The starting design is an antibody Fv that sits against helices and neighbouring loops of its target, a thioredoxin family protein from a Gemmatimonadota bacterium. All structures, and all verdicts on whether an edit strengthens, weakens or preserves binding, are computed rather than measured.

Target sequence: MADIELVFFCGCPHVDSARAHLREALNAAGRQDGWTEIDLDAPGVPDRVRDCPSPTVLVDGRDVEGPASGVVGRSCRMGGAPSVHTILRALEPVR

Starting design: VH: QVQLVQSGGGLVQPGGSLRVSCAASGFTSRYNTTDWVRQAPGKGFEWVGRSYINTPDGTTEYAASVRGRFTISRHTSEDLLYLELNTVKTEDTAVYFCARYDYYFDESTDDFSLDVIWGQGTMVTVSS VL: DIQMTQSPSSVSASVGDRVIITCRASQGIGSDLAWYQQKPGRAPRLLIYDASTLASGVPSRFSGRGSGTEFTLTINSLQPEDFATYYCQQTNLPPYTFGGGTKVEIK

The predicted pose of the binder on its target:
């Protein structure tokens, strides 16, 4: 069962669409569980996500959009939230 | 063959209530997102609401124009989705469609594809 | 709410013509856009999702382009079965709003 995290900061305009995409992808994958939200502005942010841009979707600690984003730290992704397809692809076992 | 078959609808007076149904058959997964969308005669489309099918009530979202008046619900054992229209207005006159998002793995492309399966539509007329 | 503005409202065209339909969103929606075809008395048919991905069984003469706020549907070499009304829908945030439609009519 994959561990799913949404890394964000509240000022990013794409966070709500990330939540909408996550909900649809989890439903399509037959998942009834949710995801953990990590607010980059909250205290105690784990070091492993501190440099993620907003929004980042992690599946088993890996960015569904791939490892080298080119953007570091508190920034908002220009391309918006990962697509439902991108998330769904990450949720499925290797075929 | 996957299909959605709709039933219910008809004539209702302003302030009244009715229910339309959307029955799914042939789908391999019951965990699909389903929308209700309406089309007033001779007009374009208005999204009405969405249900995620993984709970009895579903997590649901509604357009502001129907929130508090319409309810999406489902029969858990029969893959049957309902739209209950309450406190209806003449502006609610439309053909109501259910539309189900069917994500599937396409082995020929080695990737996920989407199809959106629509019911045939059910006419609701709100008139005195 | 994200407003979807679709143009033109109608097109008069001949078989073999190229038809281009434009859809504009009131705010950035990434690639979260679908295109639908509807014939009278029928439910709509999905043509394109994620702005540019062709749905299964849709002829390759249909294509979609765009991201952000500007999107196009192109029909290369219009066929008799393509006379219909076309709608875009944003799939970014609820309410998942539609464009006003483009009716493609025989010249």
């Amino acid at each position: 069962m994959a561990d799913i995290e949404l890394v964000f900061f509240c000022g990013c305009p794409h966070v709500d669409s990330a939540r909408a995409h996550l909900r649809e992808a989890l439903n399509a994958a037959g998942r009834q569980d949710g995801w953990t939200e990590i607010d980059l502005d909250a205290p105690g942010v784990p070091d492993r996500v501190r440099d993620c841009p907003s929004p980042t979707v992690l599946v088993d600690g890996r960015d569904v959009e791939g490892p080298a984003s080119g953007v570091v730290g508190r920034s908002c992704r220009m391309g918006g939230a990962p697509s439902v397809h991108t998330i769904l692809r990450a949720l499925e076992p290797v075929r | 063959q996957v299909q959605l078959v709709q039933s219910g609808g008809g004539l209702v007076q302003p302030g009244g209530s009715l229910r339309v149904s959307c029955a799914a058959s042939g789908f391999t997964s019951r965990y699909n997102t389903t929308d209700w969308v309406r089309q007033a005669p001779g007009k374009g489309f208005e999204w009405v609401g969405r249900s995620y099918i993984n709970t009895p009530d579903g997590t649901t979202e509604y357009a502001a124009s129907v929130r508090g008046r319409f309810t999406i619900s489902r029969h858990t054992s029969e893959d049957l989705l309902y739209l209950e229209l309450n406190t209806v207005k003449t502006e609610d006159t439309a053909v109501y469609f259910c539309a189900r998002y069917d994500y599937y793995f396409d082995e020929s492309t080695d990737d996920f594809s989407l199809d959106v399966i629509w019911g045939q539509g059910t006419m609701v007329t709100v008139s005195s | 709410d994200i407003q979807m503005t679709q143009s033109p409202s109608s097109v008069s065209a001949s078989v073999g013509d190229r038809v281009i339909i434009t859809c504009r969103a009131s705010q950035g929606i990434g690639s979260d856009l679908a295109w639908y075809q509807q014939k009278p008395g029928r439910a709509p048919r999905l043509l394109i999702y994620d702005a540019s991905t062709l749905a299964s069984g849709v002829p390759s003469r249909f294509s979609g382009r765009g991201s952000g706020t500007e999107f196009t549907l192109t029909i290369n070499s219009l066929q008799p079965e393509d006379f219909a009304t076309y709608y875009c829908q944003q799939t970014n945030l609820p309410p998942y709003t539609f464009g006003g439609g483009t009716k493609v009519e025989i010249k």

Numbering is sequential along each chain. Heavy-chain CDR-H1 and CDR-H2 cover the target from R23 to Q32, while CDR-H3 reaches from target E24 across to the helix carrying H85, L88 and R89. The light chain meets target D16, S17, H21 and H85. Each design is compared with the parent sequence, meaning the best one so far.

What happens with heavy-chain F112→I, in CDR-H3?

Prediction: The design ranks higher and becomes the parent sequence. Like phenylalanine, isoleucine makes a backbone hydrogen bond to target H85 and rests against L88, R89 and E92, but it also nestles against H85. Elsewhere, heavy-chain E61 gains a salt bridge to target R23, heavy-chain N54 meets target N27, and heavy-chain Y103 loses its packing against target E24. The benefit may therefore be partly indirect.

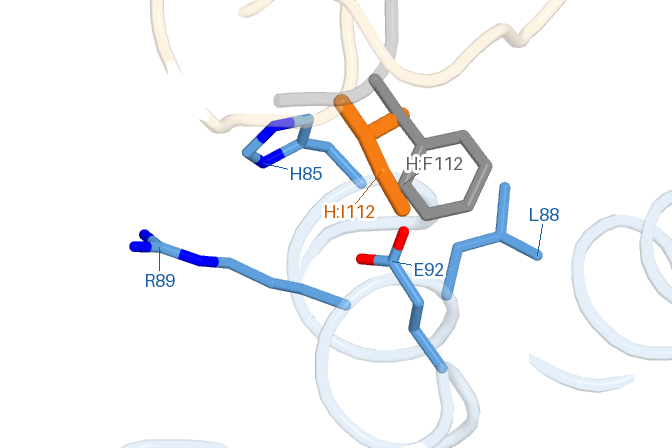
Heavy-chain F112→I beside target H85, L88, R89 and E92, with the old side chain gray, the new one orange and target residues blue. These views use one predicted model apiece and draw its polar contacts as dashes; the text goes by what most predictions agree on, which may be fewer bonds.

How does the neighbouring edit, heavy-chain D111→S, fare?

Prediction: It is expected to hurt and is dropped. Aspartate forms a hydrogen bond with target H85 and a salt bridge with R89, whereas serine only grazes R89. This basic patch probably needs the negative charge.

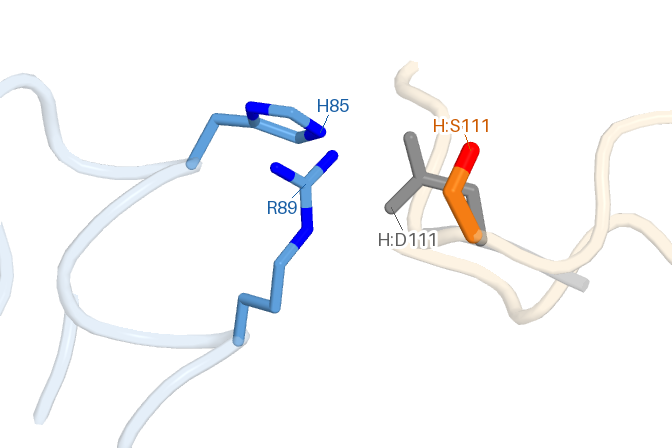
Heavy-chain D111→S with target H85 and R89.

What does light-chain L93→P do in CDR-L3?

Prediction: This design is predicted to bind worse, so leucine stays. Leucine lies against target D16 and S17, while proline holds no lasting contact. Its ring, tied back to the backbone, may lack the reach or may reshape the loop.

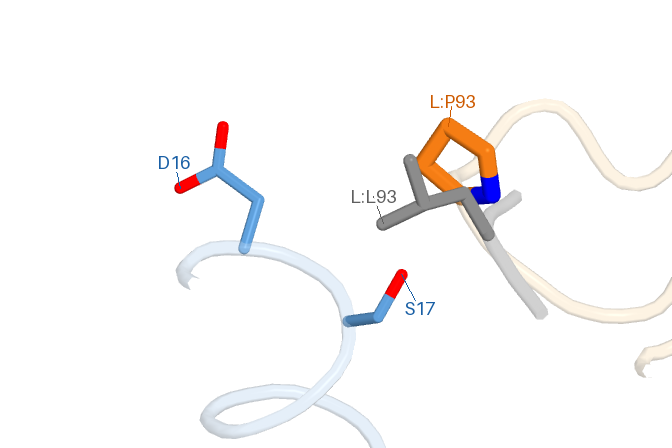
Light-chain L93→P with target D16 and S17.

What about heavy-chain Y101→H, in CDR-H3, together with light-chain L93→V?

Prediction: The pair is predicted to be beneficial, and both edits are carried forward. Histidine hydrogen-bonds to target E24, which tyrosine only brushes, and valine preserves leucine's contact with target D16 and S17. Heavy-chain Y103 settles against target E24 again, and a backbone hydrogen bond to target N27 passes from heavy-chain Y31 to N32. The new polar partner for the glutamate is a plausible cause, but neither edit is tested alone.

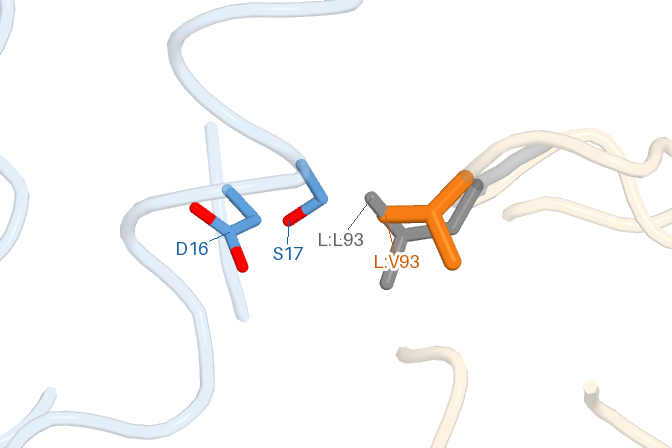
Light-chain L93→V with target D16 and S17.

What follows from heavy-chain R50→F and N54→H, both in CDR-H2?

Prediction: The design ranks lower and is set aside. Uncharged phenylalanine loses arginine's salt bridge to target E24 and finds no stable replacement. Asparagine makes backbone-mediated hydrogen bonds with target N27 and R31, whereas histidine merely skims N27 and Q32. The bridge from heavy-chain E61 to target R23 also goes. Any of these polar losses could be responsible.

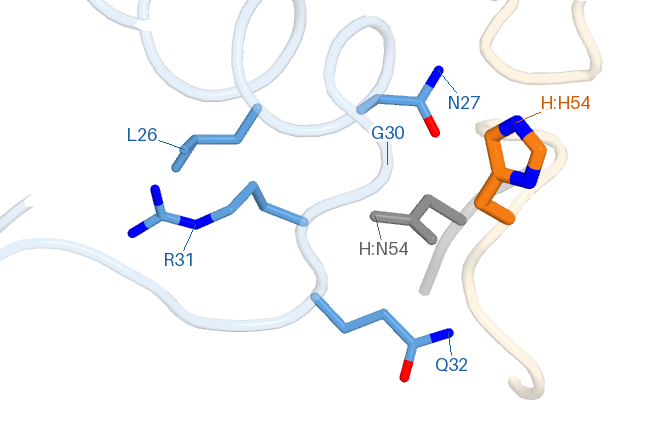
Heavy-chain N54→H with target L26, N27, G30, R31 and Q32.

What if heavy-chain I112→F restores the original residue?

Prediction: The reversal is predicted to be neutral, and isoleucine remains. Phenylalanine leans on target L88, R89 and E92. Target H85 loses its hydrogen bonds with heavy-chain positions 111 and 112 but gains one with light-chain D50, which may compensate. Isoleucine's earlier advantage seems to depend on the surrounding sequence.

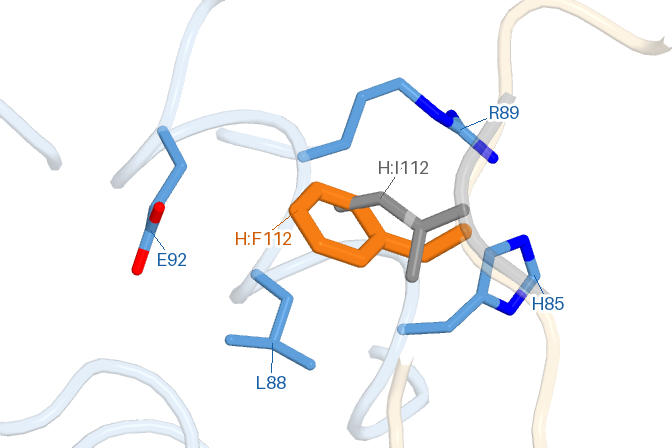
Heavy-chain I112→F with target H85, L88, R89 and E92.

How does light-chain T91→D, in CDR-L3, compare?

Prediction: It is predicted to be deleterious and is not kept. Both residues make only marginal contact with target H21, so the contacts do not explain the result.

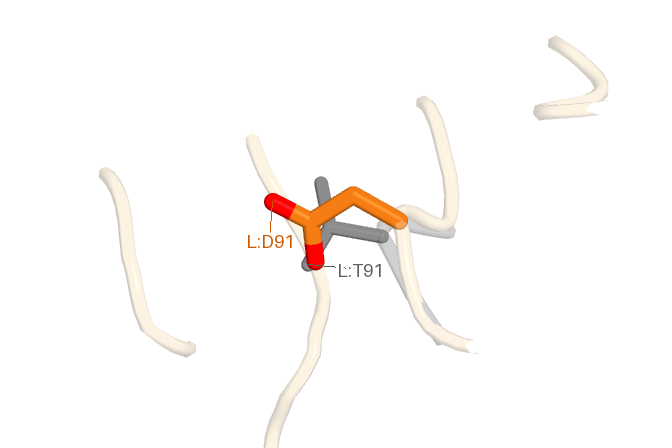
Light-chain T91→D, with no target residue close enough to be drawn.

What comes of combining heavy-chain Y52→W, in CDR-H2, with heavy-chain F105→Q, in CDR-H3?

Prediction: Worse binding is expected, and the parent sequence stands. Tyrosine spans target R23, E24 and N27; tryptophan keeps R23 and E24 only. Phenylalanine lies against target R95, while glutamine just brushes E92. Either loss of packing could matter, and a new contact between heavy-chain T55 and target R23 apparently does not make up the difference.

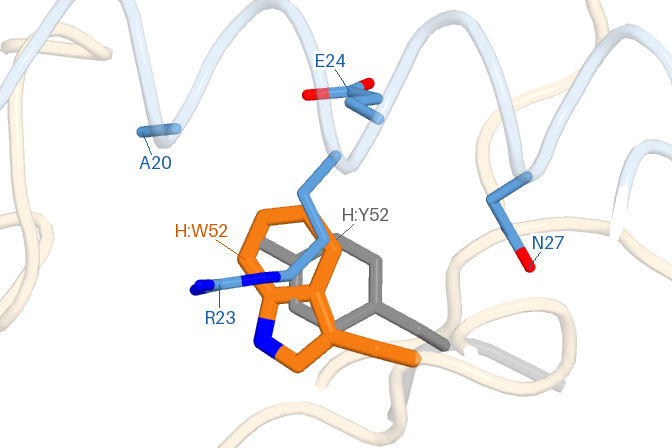
Heavy-chain Y52→W with target A20, R23, E24 and N27.

What is the effect of heavy-chain I53→N, in CDR-H2?

Prediction: The edit is expected to help and joins the parent sequence. Both residues make a backbone hydrogen bond to target N27, leaving the gain unexplained by contacts. A polar side chain may simply suit this loop better.

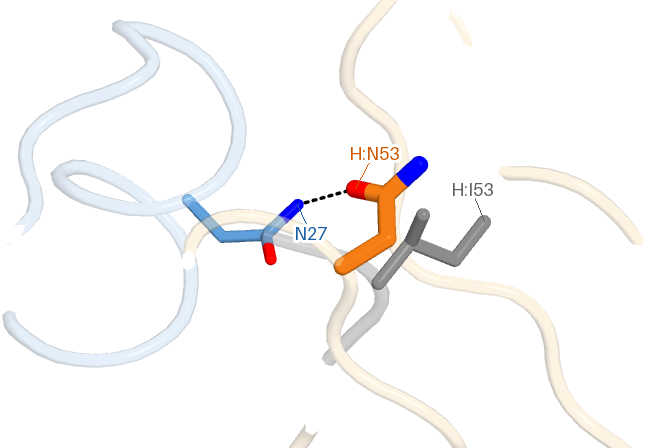
Heavy-chain I53→N with target N27.

How does heavy-chain Y52→W fare alongside light-chain N92→L, in CDR-L3?

Prediction: This combination ranks lower, and neither edit is kept. Tryptophan here retains tyrosine's contacts with target R23, E24 and N27. Leucine rests on target D16 and S17, where asparagine only skirts S17, A20 and H21, and light-chain D32 gains contacts with target S17 and H21. However, target E24 loses its salt bridge with heavy-chain R50 and its packing with heavy-chain T33, which may outweigh those additions.

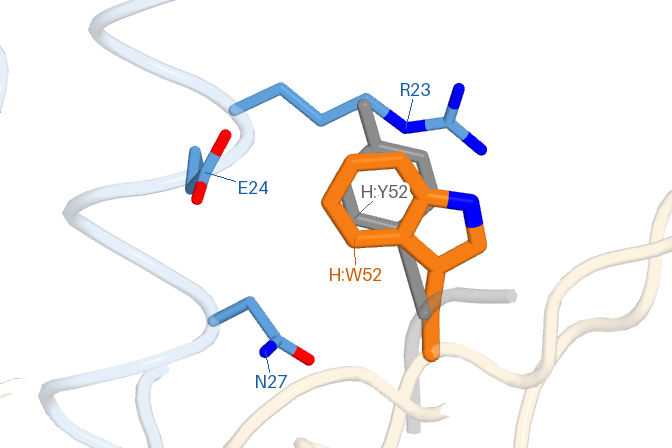
Heavy-chain Y52→W with target R23, E24 and N27.

And heavy-chain I112→V?

Prediction: The design ranks about level with the parent sequence, which keeps isoleucine. The smaller valine still sits against target H85 and R89 but gives up L88, E92 and the backbone hydrogen bond to H85. The position appears to tolerate hydrophobic side chains of different sizes.

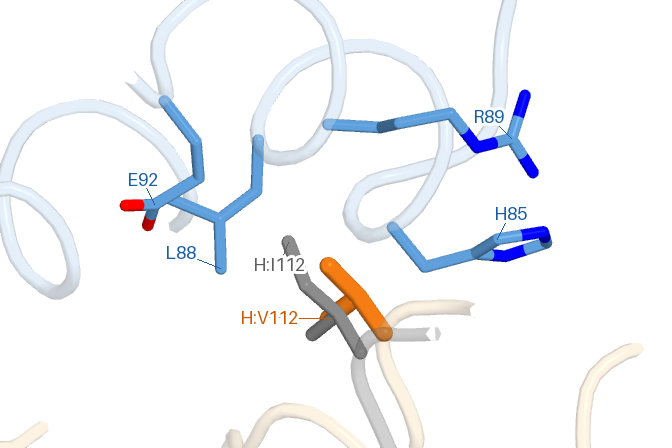
Heavy-chain I112→V with target H85, L88, R89 and E92.

What happens with light-chain P94→R, in CDR-L3?

Prediction: The edit is expected to hurt, so proline is retained. Proline lightly touches target A20, arginine finds no consistent partner, and the salt bridge between heavy-chain E61 and target R23 disappears. Proline may matter mainly by holding the loop's shape.

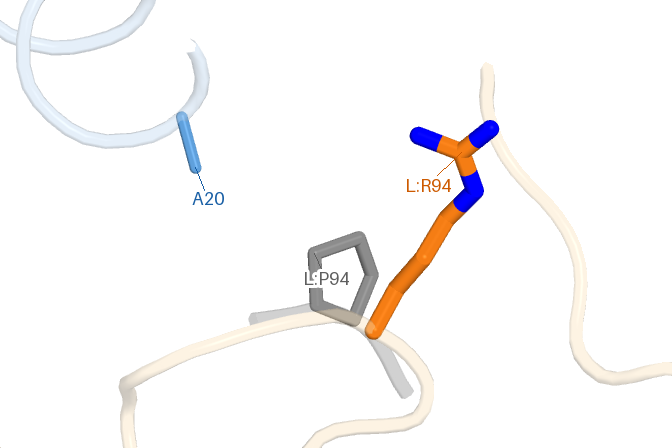
Light-chain P94→R with target A20.

What do heavy-chain Y31→V, in CDR-H1, and heavy-chain D110→A, in CDR-H3, do together?

Prediction: They are predicted to be deleterious and are discarded. Tyrosine covers target A28 and G30, which the shorter valine hardly reaches. Alanine loses aspartate's faint contact with target R95. The cost could come from the missing ring, the missing charge or both.

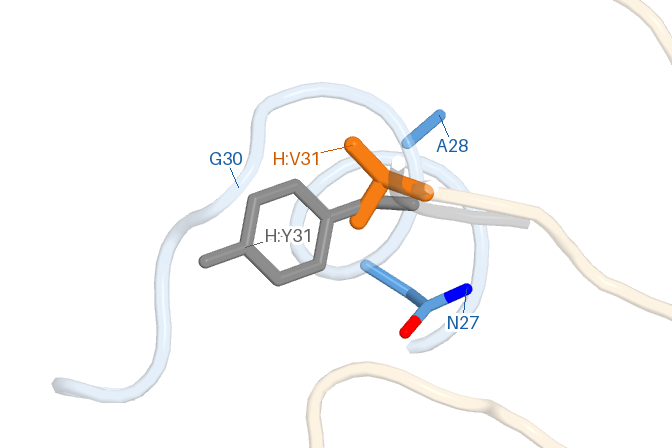
Heavy-chain Y31→V with target N27, A28 and G30.

What about heavy-chain F105→G with light-chain N92→K?

Prediction: This design is predicted to bind far worse and is not carried forward. Glycine removes the ring that rests on target R95 and may loosen CDR-H3. Lysine meets target S17 more closely than asparagine does, but adds a positive charge without forming a salt bridge. The large drop cannot be assigned to either edit alone.

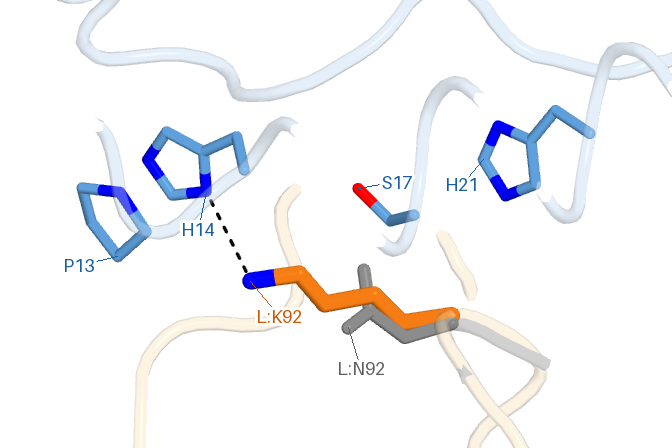
Light-chain N92→K with target P13, H14, S17 and H21.

What does light-chain S31→M do in CDR-L1?

Prediction: A neutral effect is expected, and serine stays. Either side chain only grazes target G79, suggesting a position on the fringe of the interface.

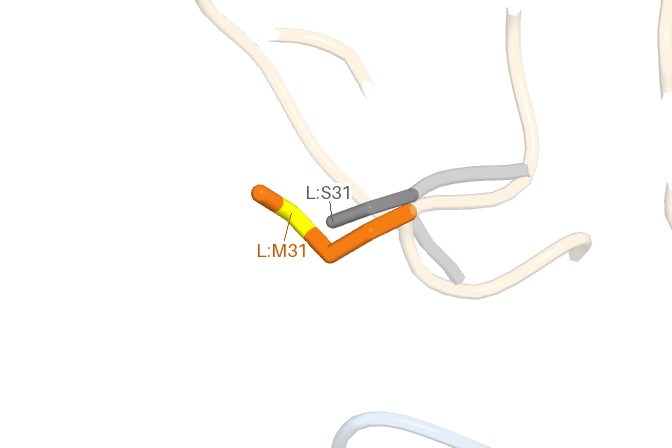
Light-chain S31→M, with no target residue near enough to be shown.

The best design overall carries heavy-chain I53→N, Y101→H and F112→I with light-chain L93→V. It ranks far higher than the starting design, and its interface is predicted with confidence.

Final design: VH: QVQLVQSGGGLVQPGGSLRVSCAASGFTSRYNTTDWVRQAPGKGFEWVGRSYNNTPDGTTEYAASVRGRFTISRHTSEDLLYLELNTVKTEDTAVYFCARHDYYFDESTDDISLDVIWGQGTMVTVSS VL: DIQMTQSPSSVSASVGDRVIITCRASQGIGSDLAWYQQKPGRAPRLLIYDASTLASGVPSRFSGRGSGTEFTLTINSLQPEDFATYYCQQTNVPPYTFGGGTKVEIK

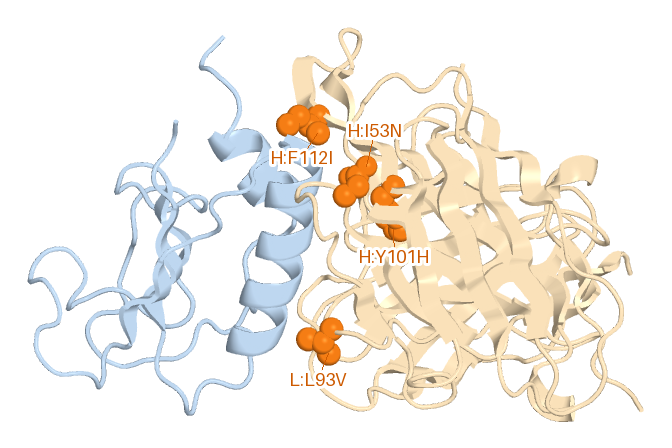
The whole final complex, with the target pale blue, the binder pale orange and side chains that differ from the start as orange spheres.

What does this target want from a binder?

The predictions favor complementary charges on its helices: heavy-chain R50 facing target E24, heavy-chain E61 facing target R23, and heavy-chain D111 facing target H85 and R89. Of these, only D111 is tested alone. They also favor asparagine at heavy-chain 53, within a network of backbone hydrogen bonds to target N27 that includes heavy-chain N32 and N54. Histidine at heavy-chain 101 is favored as part of a pair, although its bond to target E24 is not among the final contacts.

Around these polar anchors, the favored design keeps aromatic rings: heavy-chain Y31 over target A28 and G30, heavy-chain Y52 across target R23, E24 and N27, heavy-chain Y103 between target E24, V84 and L88, and heavy-chain F105 against target R95. Isoleucine, valine or phenylalanine can serve at heavy-chain 112, and a branched aliphatic residue suits light-chain 93.

The predictions argue against serine at heavy-chain 111 and, in the light chain, aspartate at 91, proline at 93 and arginine at 94. With less certainty, because the edits come in pairs, they discourage replacing heavy-chain Y31, R50, Y52, N54, F105 or D110, or light-chain N92.